The target is peptidyl-prolyl cis-trans isomerase.

Target sequence: MRSVLILALSAAPAFATGLEIDVAGEANGTIVVDLFDDVAPQHVERITELAEEGAYDGVAFHRVIDGFMAQTGDVECGAPGATCPAGTGGSDLPNVPAEFSDLSFERGVVGMARTQDPNSANSQFFIMFAPGTFLDGEYTVVGEVTSGMDVVDDIKRGQGQSGAVAGEPDRMTEVRVTE

Starting binder sequence: MKDILELLRPALEEIREKKGIPEWMVENVMSYFEEKMQGSNDKDELMKYFEEYKERNPLLGVVLVREVEELMKKL

Predicted complex (target, then binder):
């Protein structure tokens, strides 16, 4: 029978979980994100798990639409040396059910990508360049940029209707979880 | 039968005003379908290209799905 001498498991105050995202390419610098674990706990858990595993390291900003958003986080098809089309992949983990809220997609808000199925989010996320209130209630808000919007603004834009980035994309060279 | 894209544009403009979609996004969608349809009025082709659009542009595809489906019911 093991004796536990100290039971003062003080619940640490709920510190904001976050990310530090190092970006290299045409854009260079660090994006700091506050993740809203009270709003989207399952999505935040997914993002932090993948970041801690290094799955986001090297992943491209593959779809970037000027005046709208920069999308990244395809750990399968956005990774260096991937042979599948960027944007078509995700992790081997199960899809994450929707965690919609009444938060609005303002500039700097981070949202979770999905297909037509609201419960199909997996690993991909996007950062808003500008307000996109037409997304409100349709996508899960997972956080917001607190530092480095100048880096976000520099992310190489894609081409055509899709916003797919041609040539060498900017990449998240390292993604670190912060507390 | 009217040009199917001439019907699509007013439906997208209603979404734009209702949901605050920027005008350039309506033009982006219209440009895609003008390129793909090449003057066709085939409903099945429109829906095929809309499915492809959603795969490439899921953010806007999700927002537009109801209005495109409502348009198709009118045809």
């Amino acid at each position: 029978m093991r004796s536990v001498l100290i039971l003062a498991l003080s619940a640490a105050p709920a510190f904001a979980t976050g990310l530090e995202i190092d970006v290299a390419g045409e854009a260079n610098g660090t994006i700091v994100v506050d993740l809203f674990d009270d709003v989207a706990p399952q999505h935040v858990e997914r993002i932090t798990e993948l970041a801690e595993e290094g799955a986001y390291d090297g992943v491209a900003f593959h779809r970037v639409i000027d005046g709208f958003m920069a999308q990244t986080g395809d750990v399968e098809c956005g990774a260096p040396g991937a042979t599948c089309p960027a944007g078509t992949g995700g992790s081997d983990l199960p899809n994450v059910p929707a965690e919609f809220s009444d938060l609005s997609f303002e500039r700097g808000v981070v949202g979770m990508a999905r297909t037509q199925d609201p419960n199909s989010a997996n690993s991909q996320f996007f950062i808003m360049f500008a307000p996109g209130t037409f997304l409100d209630g349709e996508y899960t808000v997972v956080g917001e940029v607190t530092s480095g919007m100048d880096v976000v603004d520099d992310i190489k834009r894609g081409q055509g209707q899709s916003g797919a980035v041609a040539g060498e994309p900017d990449r998240m060279t390292e993604v670190r979880v912060t507390e | 039968m009217k040009d199917i894209l001439e019907l699509l544009r007013p439906a997208l403009e209603e979404i734009r005003e209702k949901k605050g979609i920027p005008e350039w996004m309506v033009e982006n969608v219209m440009s895609y379908f003008e390129e793909k349809m090449q003057g066709s009025n085939d409903k099945d082709e429109l829906m095929k290209y809309f499915e492809e659009y959603k795969e490439r542009n899921p953010l806007l595809g999700v927002v537009l799905v109801r209005e495109v489906e409502e348009l198709m019911k009118k045809l």

All structures and effects on binding described here come from computation, and none has been measured by experiment.

Swap in Lys54→Tyr and the binder is predicted to bind much like the starting design, which serves as the first template. Both side chains lie against the target's Gln116 from helix 3, so a ring seems to offer little over the lysine chain. Binder Pro58 picks up target Thr115, while binder Tyr32 and Val62 give up some packing. The swap is not kept.

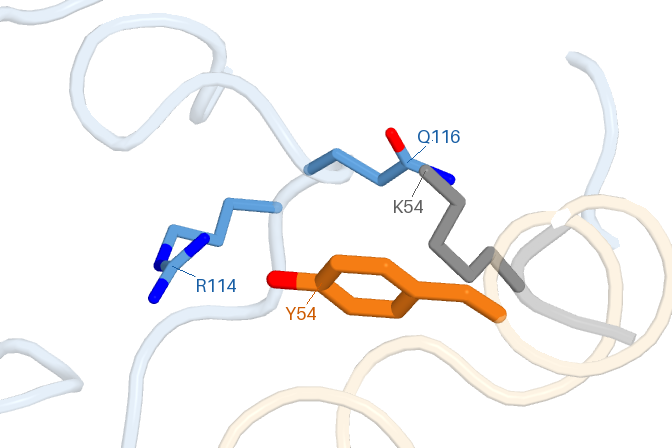
Lys54→Tyr beside target Arg114 and Gln116, with the old side chain in gray, the new one in orange and the target's residues in blue. Only one of the repeated predictions is pictured each time, with dashes for its possible hydrogen bonds; the discussion ignores those that don't recur across predictions.

The predicted affinity conferred by Leu59→Glu exceeds that of the template. The leucine, in helix 4, nestles among target Phe68, Met69, Phe126, Leu135 and Tyr139. Glutamate lets go of Met69 and Phe126 but keeps the others, including a backbone hydrogen bond to Tyr139, and forms a salt bridge with target Arg63. Binder Asn57 loses its hydrogen bond to that arginine, while binder Pro58 and Val62 gain backbone bonds to target Gln116. A charge is usually costly in such greasy surroundings, but here the arginine probably repays it. This mutant becomes the template.

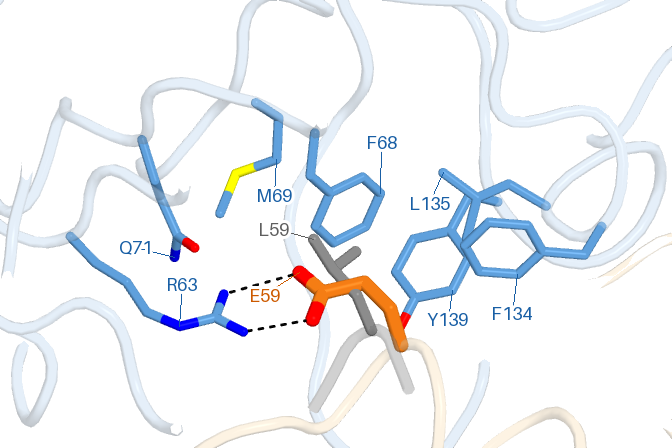
Leu59→Glu among target Arg63, Phe68, Met69, Leu135 and Tyr139.

Arg56→Met is a computed gain for binding. Both residues, in helix 3, make a backbone hydrogen bond to target Arg63 and touch target Ser162, but methionine also rests against target Gln161. Next door, binder Asn57 recovers its bond to Arg63 and adds one to the Gln161 backbone. The extra packing may be responsible, as may the removal of a positive charge near Arg63. The swap is carried forward.

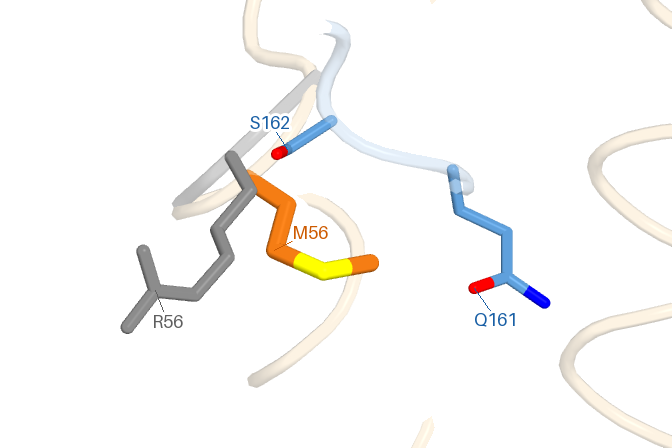
Arg56→Met beside target Gln161 and Ser162.

In silico, Val62→Pro should sharply lower affinity for the target. From helix 4, the valine fits against target Arg114, Gln116, Glu138 and Tyr139, whereas proline holds no lasting contact. Binder Asn28 and Asn57 also lose their bonds to the backbone of target Gln161, and new packing by binder Trp24 and Leu60 does not compensate. Proline lacks the amide hydrogen that a helix relies on, so it probably distorts this segment. The template keeps its valine.

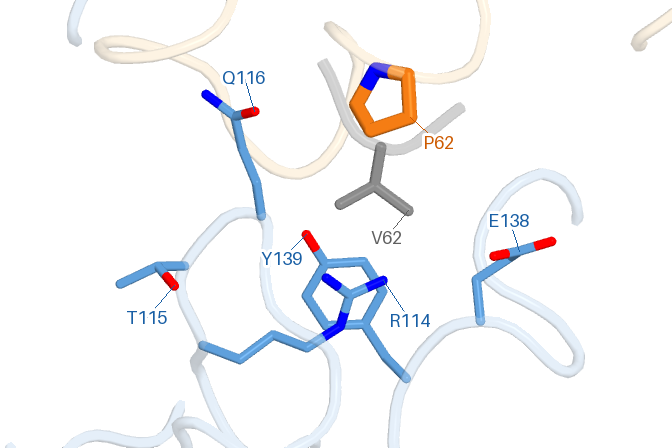
Val62→Pro facing target Arg114, Gln116, Glu138 and Tyr139.

Introducing Leu8→Val and Tyr32→Phe into the binder greatly raises its predicted affinity. Position 8, in helix 1, has no stable contact with the target before or after. Position 32, in helix 2, leans on target Gln161 with or without its hydroxyl. Elsewhere, binder Val63 reaches target Glu138, and binder Arg66 comes near the like charge of target Arg114. These shifts do not explain so large a gain, and neither swap can be credited alone. Both enter the template.

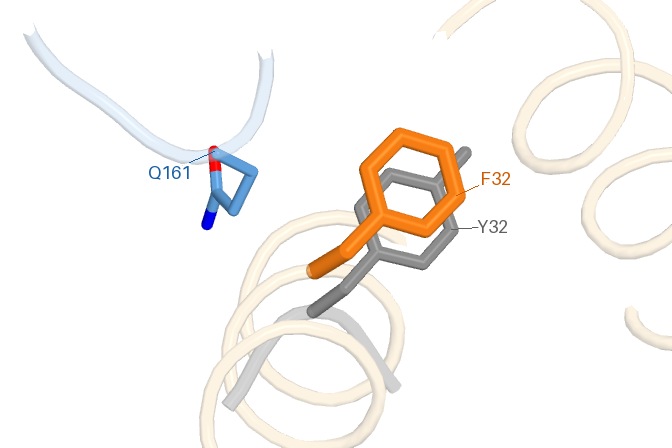
Tyr32→Phe beside target Gln161.

Against this target, the mutant with Glu55→Asp and Val62→Pro is modelled as a far worse binder than the template. In helix 3, Asp55 grazes target Gln116, where glutamate made no regular contact. Pro62 retains only target Glu138 from the valine's partners, and binder Val63 slips off that residue. Proline was very damaging by itself in the earlier template, so it is the likelier cause. Neither swap is kept.

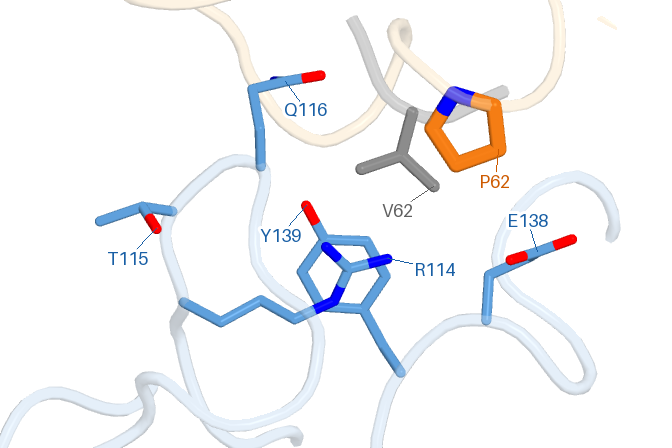
Val62→Pro in the double mutant, with target Arg114, Gln116, Glu138 and Tyr139.

Swap in Lys19→Tyr and the design ends up a much weaker binder in the prediction. Either residue, in helix 1, only brushes target Phe134. Binder Pro22 loses its packing on that ring, while binder Glu51 gains a hydrogen bond to target Gln116. The bulky tyrosine may disturb the adjoining loop, though the contacts hardly account for the size of the loss. Lys19 stays.

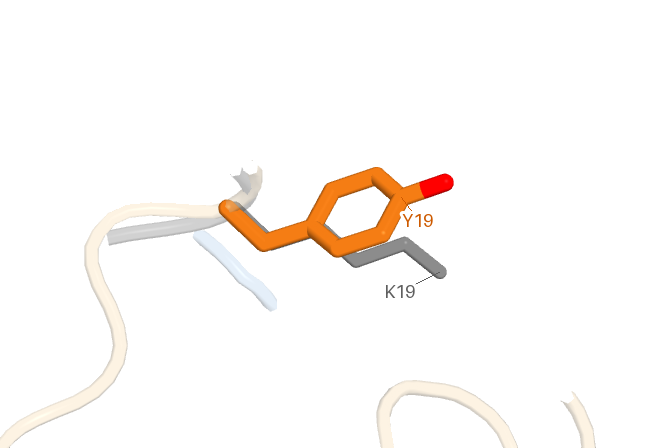
Lys19→Tyr, with no target residue near enough to be drawn.

The computed affinity conferred by Lys73→Glu trails that of the template. Neither side chain engages the target from this spot, late in helix 4. Even so, binder Pro58 and Glu59 lose their backbone hydrogen bonds to target Tyr139, and binder Met25 leaves target Phe68. The charge reversal may act indirectly, by changing how the helix is seated. The swap is dropped.

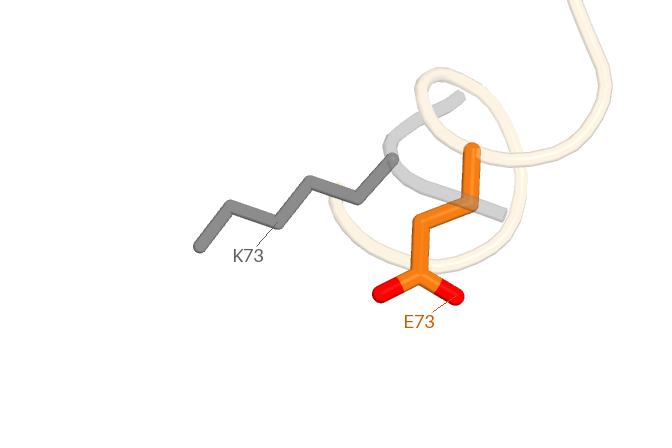
Lys73→Glu, with no target residue within drawing range.

Lys19→Tyr together with Gly61→Ala is a predicted loss for binding. The light touches of Lys19 on target Phe134 and of Gly61, in helix 4, on target Gln116 both fade. Binder Val62 also parts from target Arg114, and binder Val63 from target Glu138. The loss is milder than with Lys19→Tyr alone, so alanine may offset some of the harm, but the contacts do not show how. The template is unchanged.

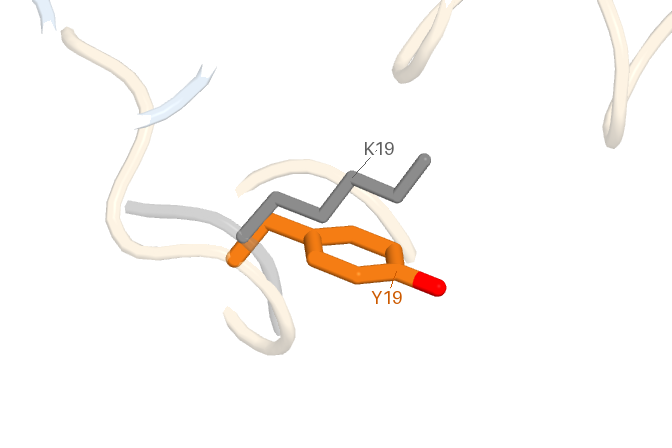
Lys19→Tyr in the double mutant, with no target residue close enough to show.

In silico, Glu59→Lys should lower affinity by a wide margin. Lysine recovers the leucine's old contacts with target Met69 and Phe126, keeps the remaining packing and hydrogen-bonds to target Gln71. However, the salt bridge is gone, and a positive charge now occupies the site by target Arg63. The predicted order of glutamate, then leucine, then lysine suggests that charge matters more here than the extent of packing. Glu59 is retained.

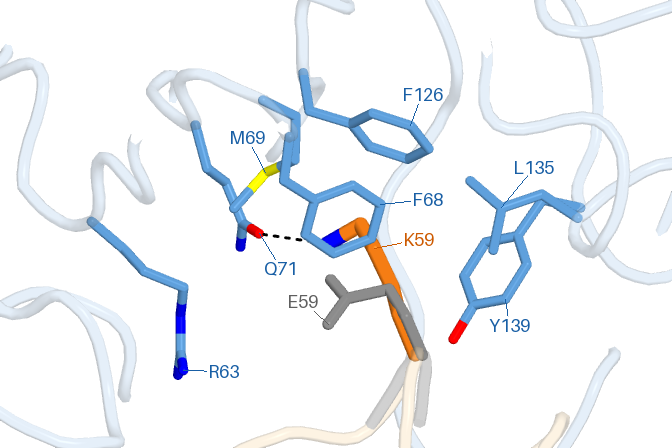
Glu59→Lys among target Arg63, Phe68, Met69, Gln71, Phe126, Leu135 and Tyr139.

Introducing Val65→Lys into the binder lowers its expected affinity. This helix 4 position makes no persistent contact with the target in either form. Yet the backbone bonds from binder Pro58 and Glu59 to target Tyr139 disappear, and binder Val62 loses target Glu138. The valine may help to position the helix in a way that a long, charged side chain cannot. It remains in the template.

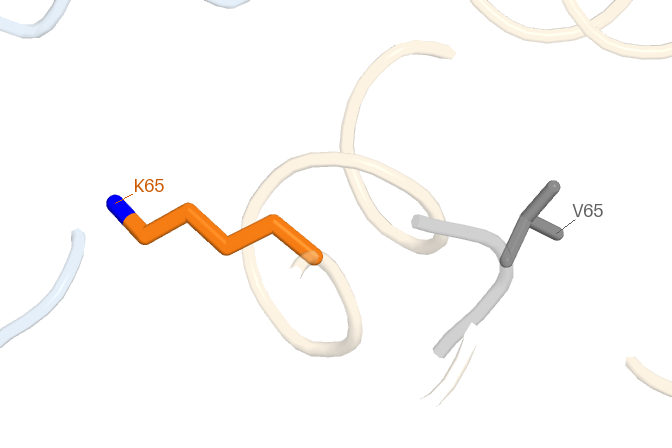
Val65→Lys, with the old binder laid onto the new pose and no target residue near enough to be drawn.

Toward the target, the Asn57→Met mutant is predicted to be about as good a binder as the template. In the loop before helix 4, asparagine hydrogen-bonds to target Arg63 and the backbone of target Gln161. Methionine instead lies against target Ile65 and Ser162, apparently an even trade of polar bonds for packing. With no clear gain, the swap is not adopted.

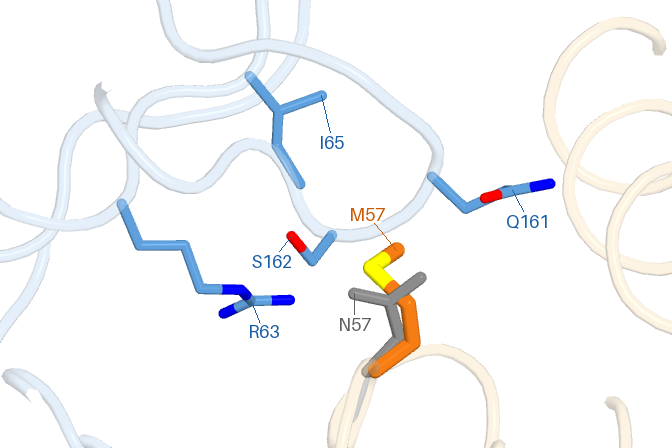
Asn57→Met beside target Arg63, Ile65, Gln161 and Ser162.

Swap in Gln38→Gly and the modelled binder ends up binding much as the template does. Neither residue holds on to the target from this loop, which seems to tolerate the flexibility of glycine. The template keeps Gln38.

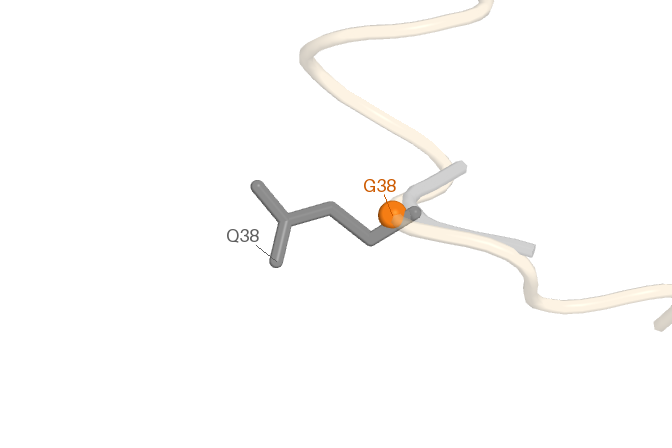
Gln38→Gly, with no target residue close enough to appear.

The predicted affinity conferred by Asn57→Met with Val65→Lys falls short of the template's. Met57 gives up the asparagine's hydrogen bonds and now meets only target Ile65. Binder Lys65 again finds no steady partner on the target, and binder Pro58 again loses its backbone bond to target Tyr139. Taken singly, the methionine is about neutral and the lysine harmful, so the lysine probably causes the loss. Both swaps are set aside.

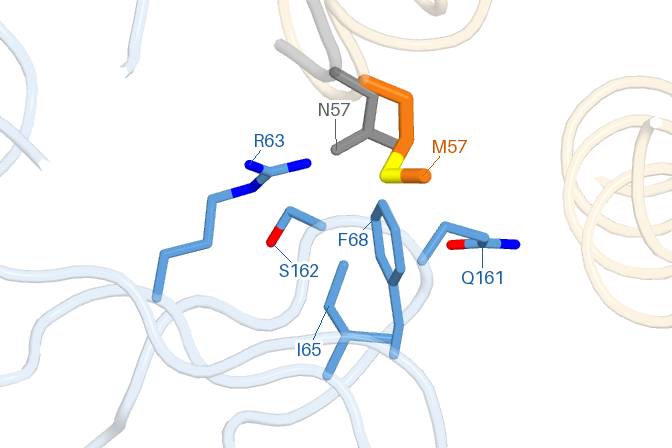
Asn57→Met in the double mutant, with target Arg63, Ile65, Phe68, Gln161 and Ser162.

Val62→Pro, made alone on the present template, is a large predicted loss for binding. The valine sits against target Arg114, Gln116, Glu138 and Tyr139, but the mutant cannot be placed on the target reliably, so its contacts are unknown. The result agrees with the other mutants carrying this proline and with a disturbed helix 4. The swap is rejected.

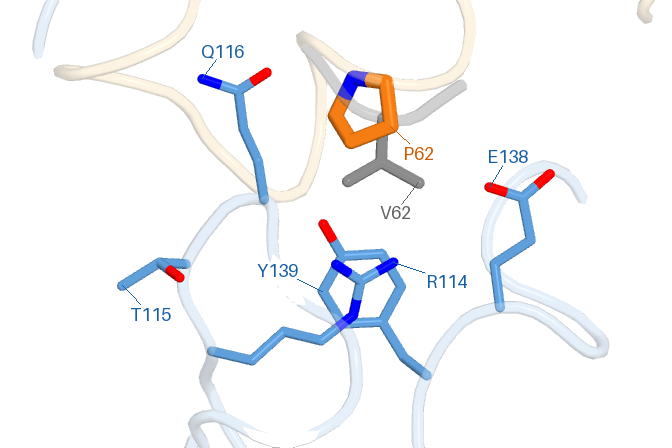
Val62→Pro with target Arg114, Thr115, Gln116, Glu138 and Tyr139.

The best design overall carries Leu8→Val, Tyr32→Phe, Arg56→Met and Leu59→Glu. It is predicted to bind far better than the starting design, and its interface is modelled with confidence.

Final binder sequence: MKDILELVRPALEEIREKKGIPEWMVENVMSFFEEKMQGSNDKDELMKYFEEYKEMNPELGVVLVREVEELMKKL

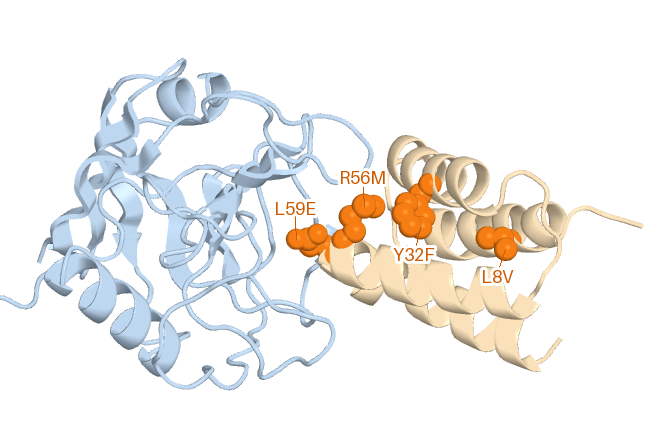
The whole final complex, with the target in pale blue, the binder in pale orange and the side chains that differ from the start as orange spheres.

The predictions favor a binder anchored by helix 4. At position 59 they prefer glutamate, which pairs with target Arg63 while packing against target Phe68, Leu135 and Tyr139. At position 62 they favor valine over proline, fitted against target Arg114, Gln116, Glu138 and Tyr139, with the backbone of binder residues 58 and 59 bonded to that tyrosine.

Near target Gln161 and Ser162, uncharged methionine is preferred to arginine at binder position 56, while position 57 accepts either hydrogen bonding by asparagine or packing by methionine. Binder Val8 and Phe32 are favored as a pair. The remaining interface includes positions never varied: the nonpolar binder residues Ile21, Pro22, Trp24, Met25 and Val63 cover target Ile65, Phe68 and Phe134, and the polar binder residues Asn28, Ser31 and Glu35 hydrogen-bond to target Gln161.

In the binder, the predictions argue most strongly against lysine at 59, proline at 62 and tyrosine at 19. They also disfavor lysine at 65 and glutamate at 73, so a position that makes no contact with the target is not necessarily free to change.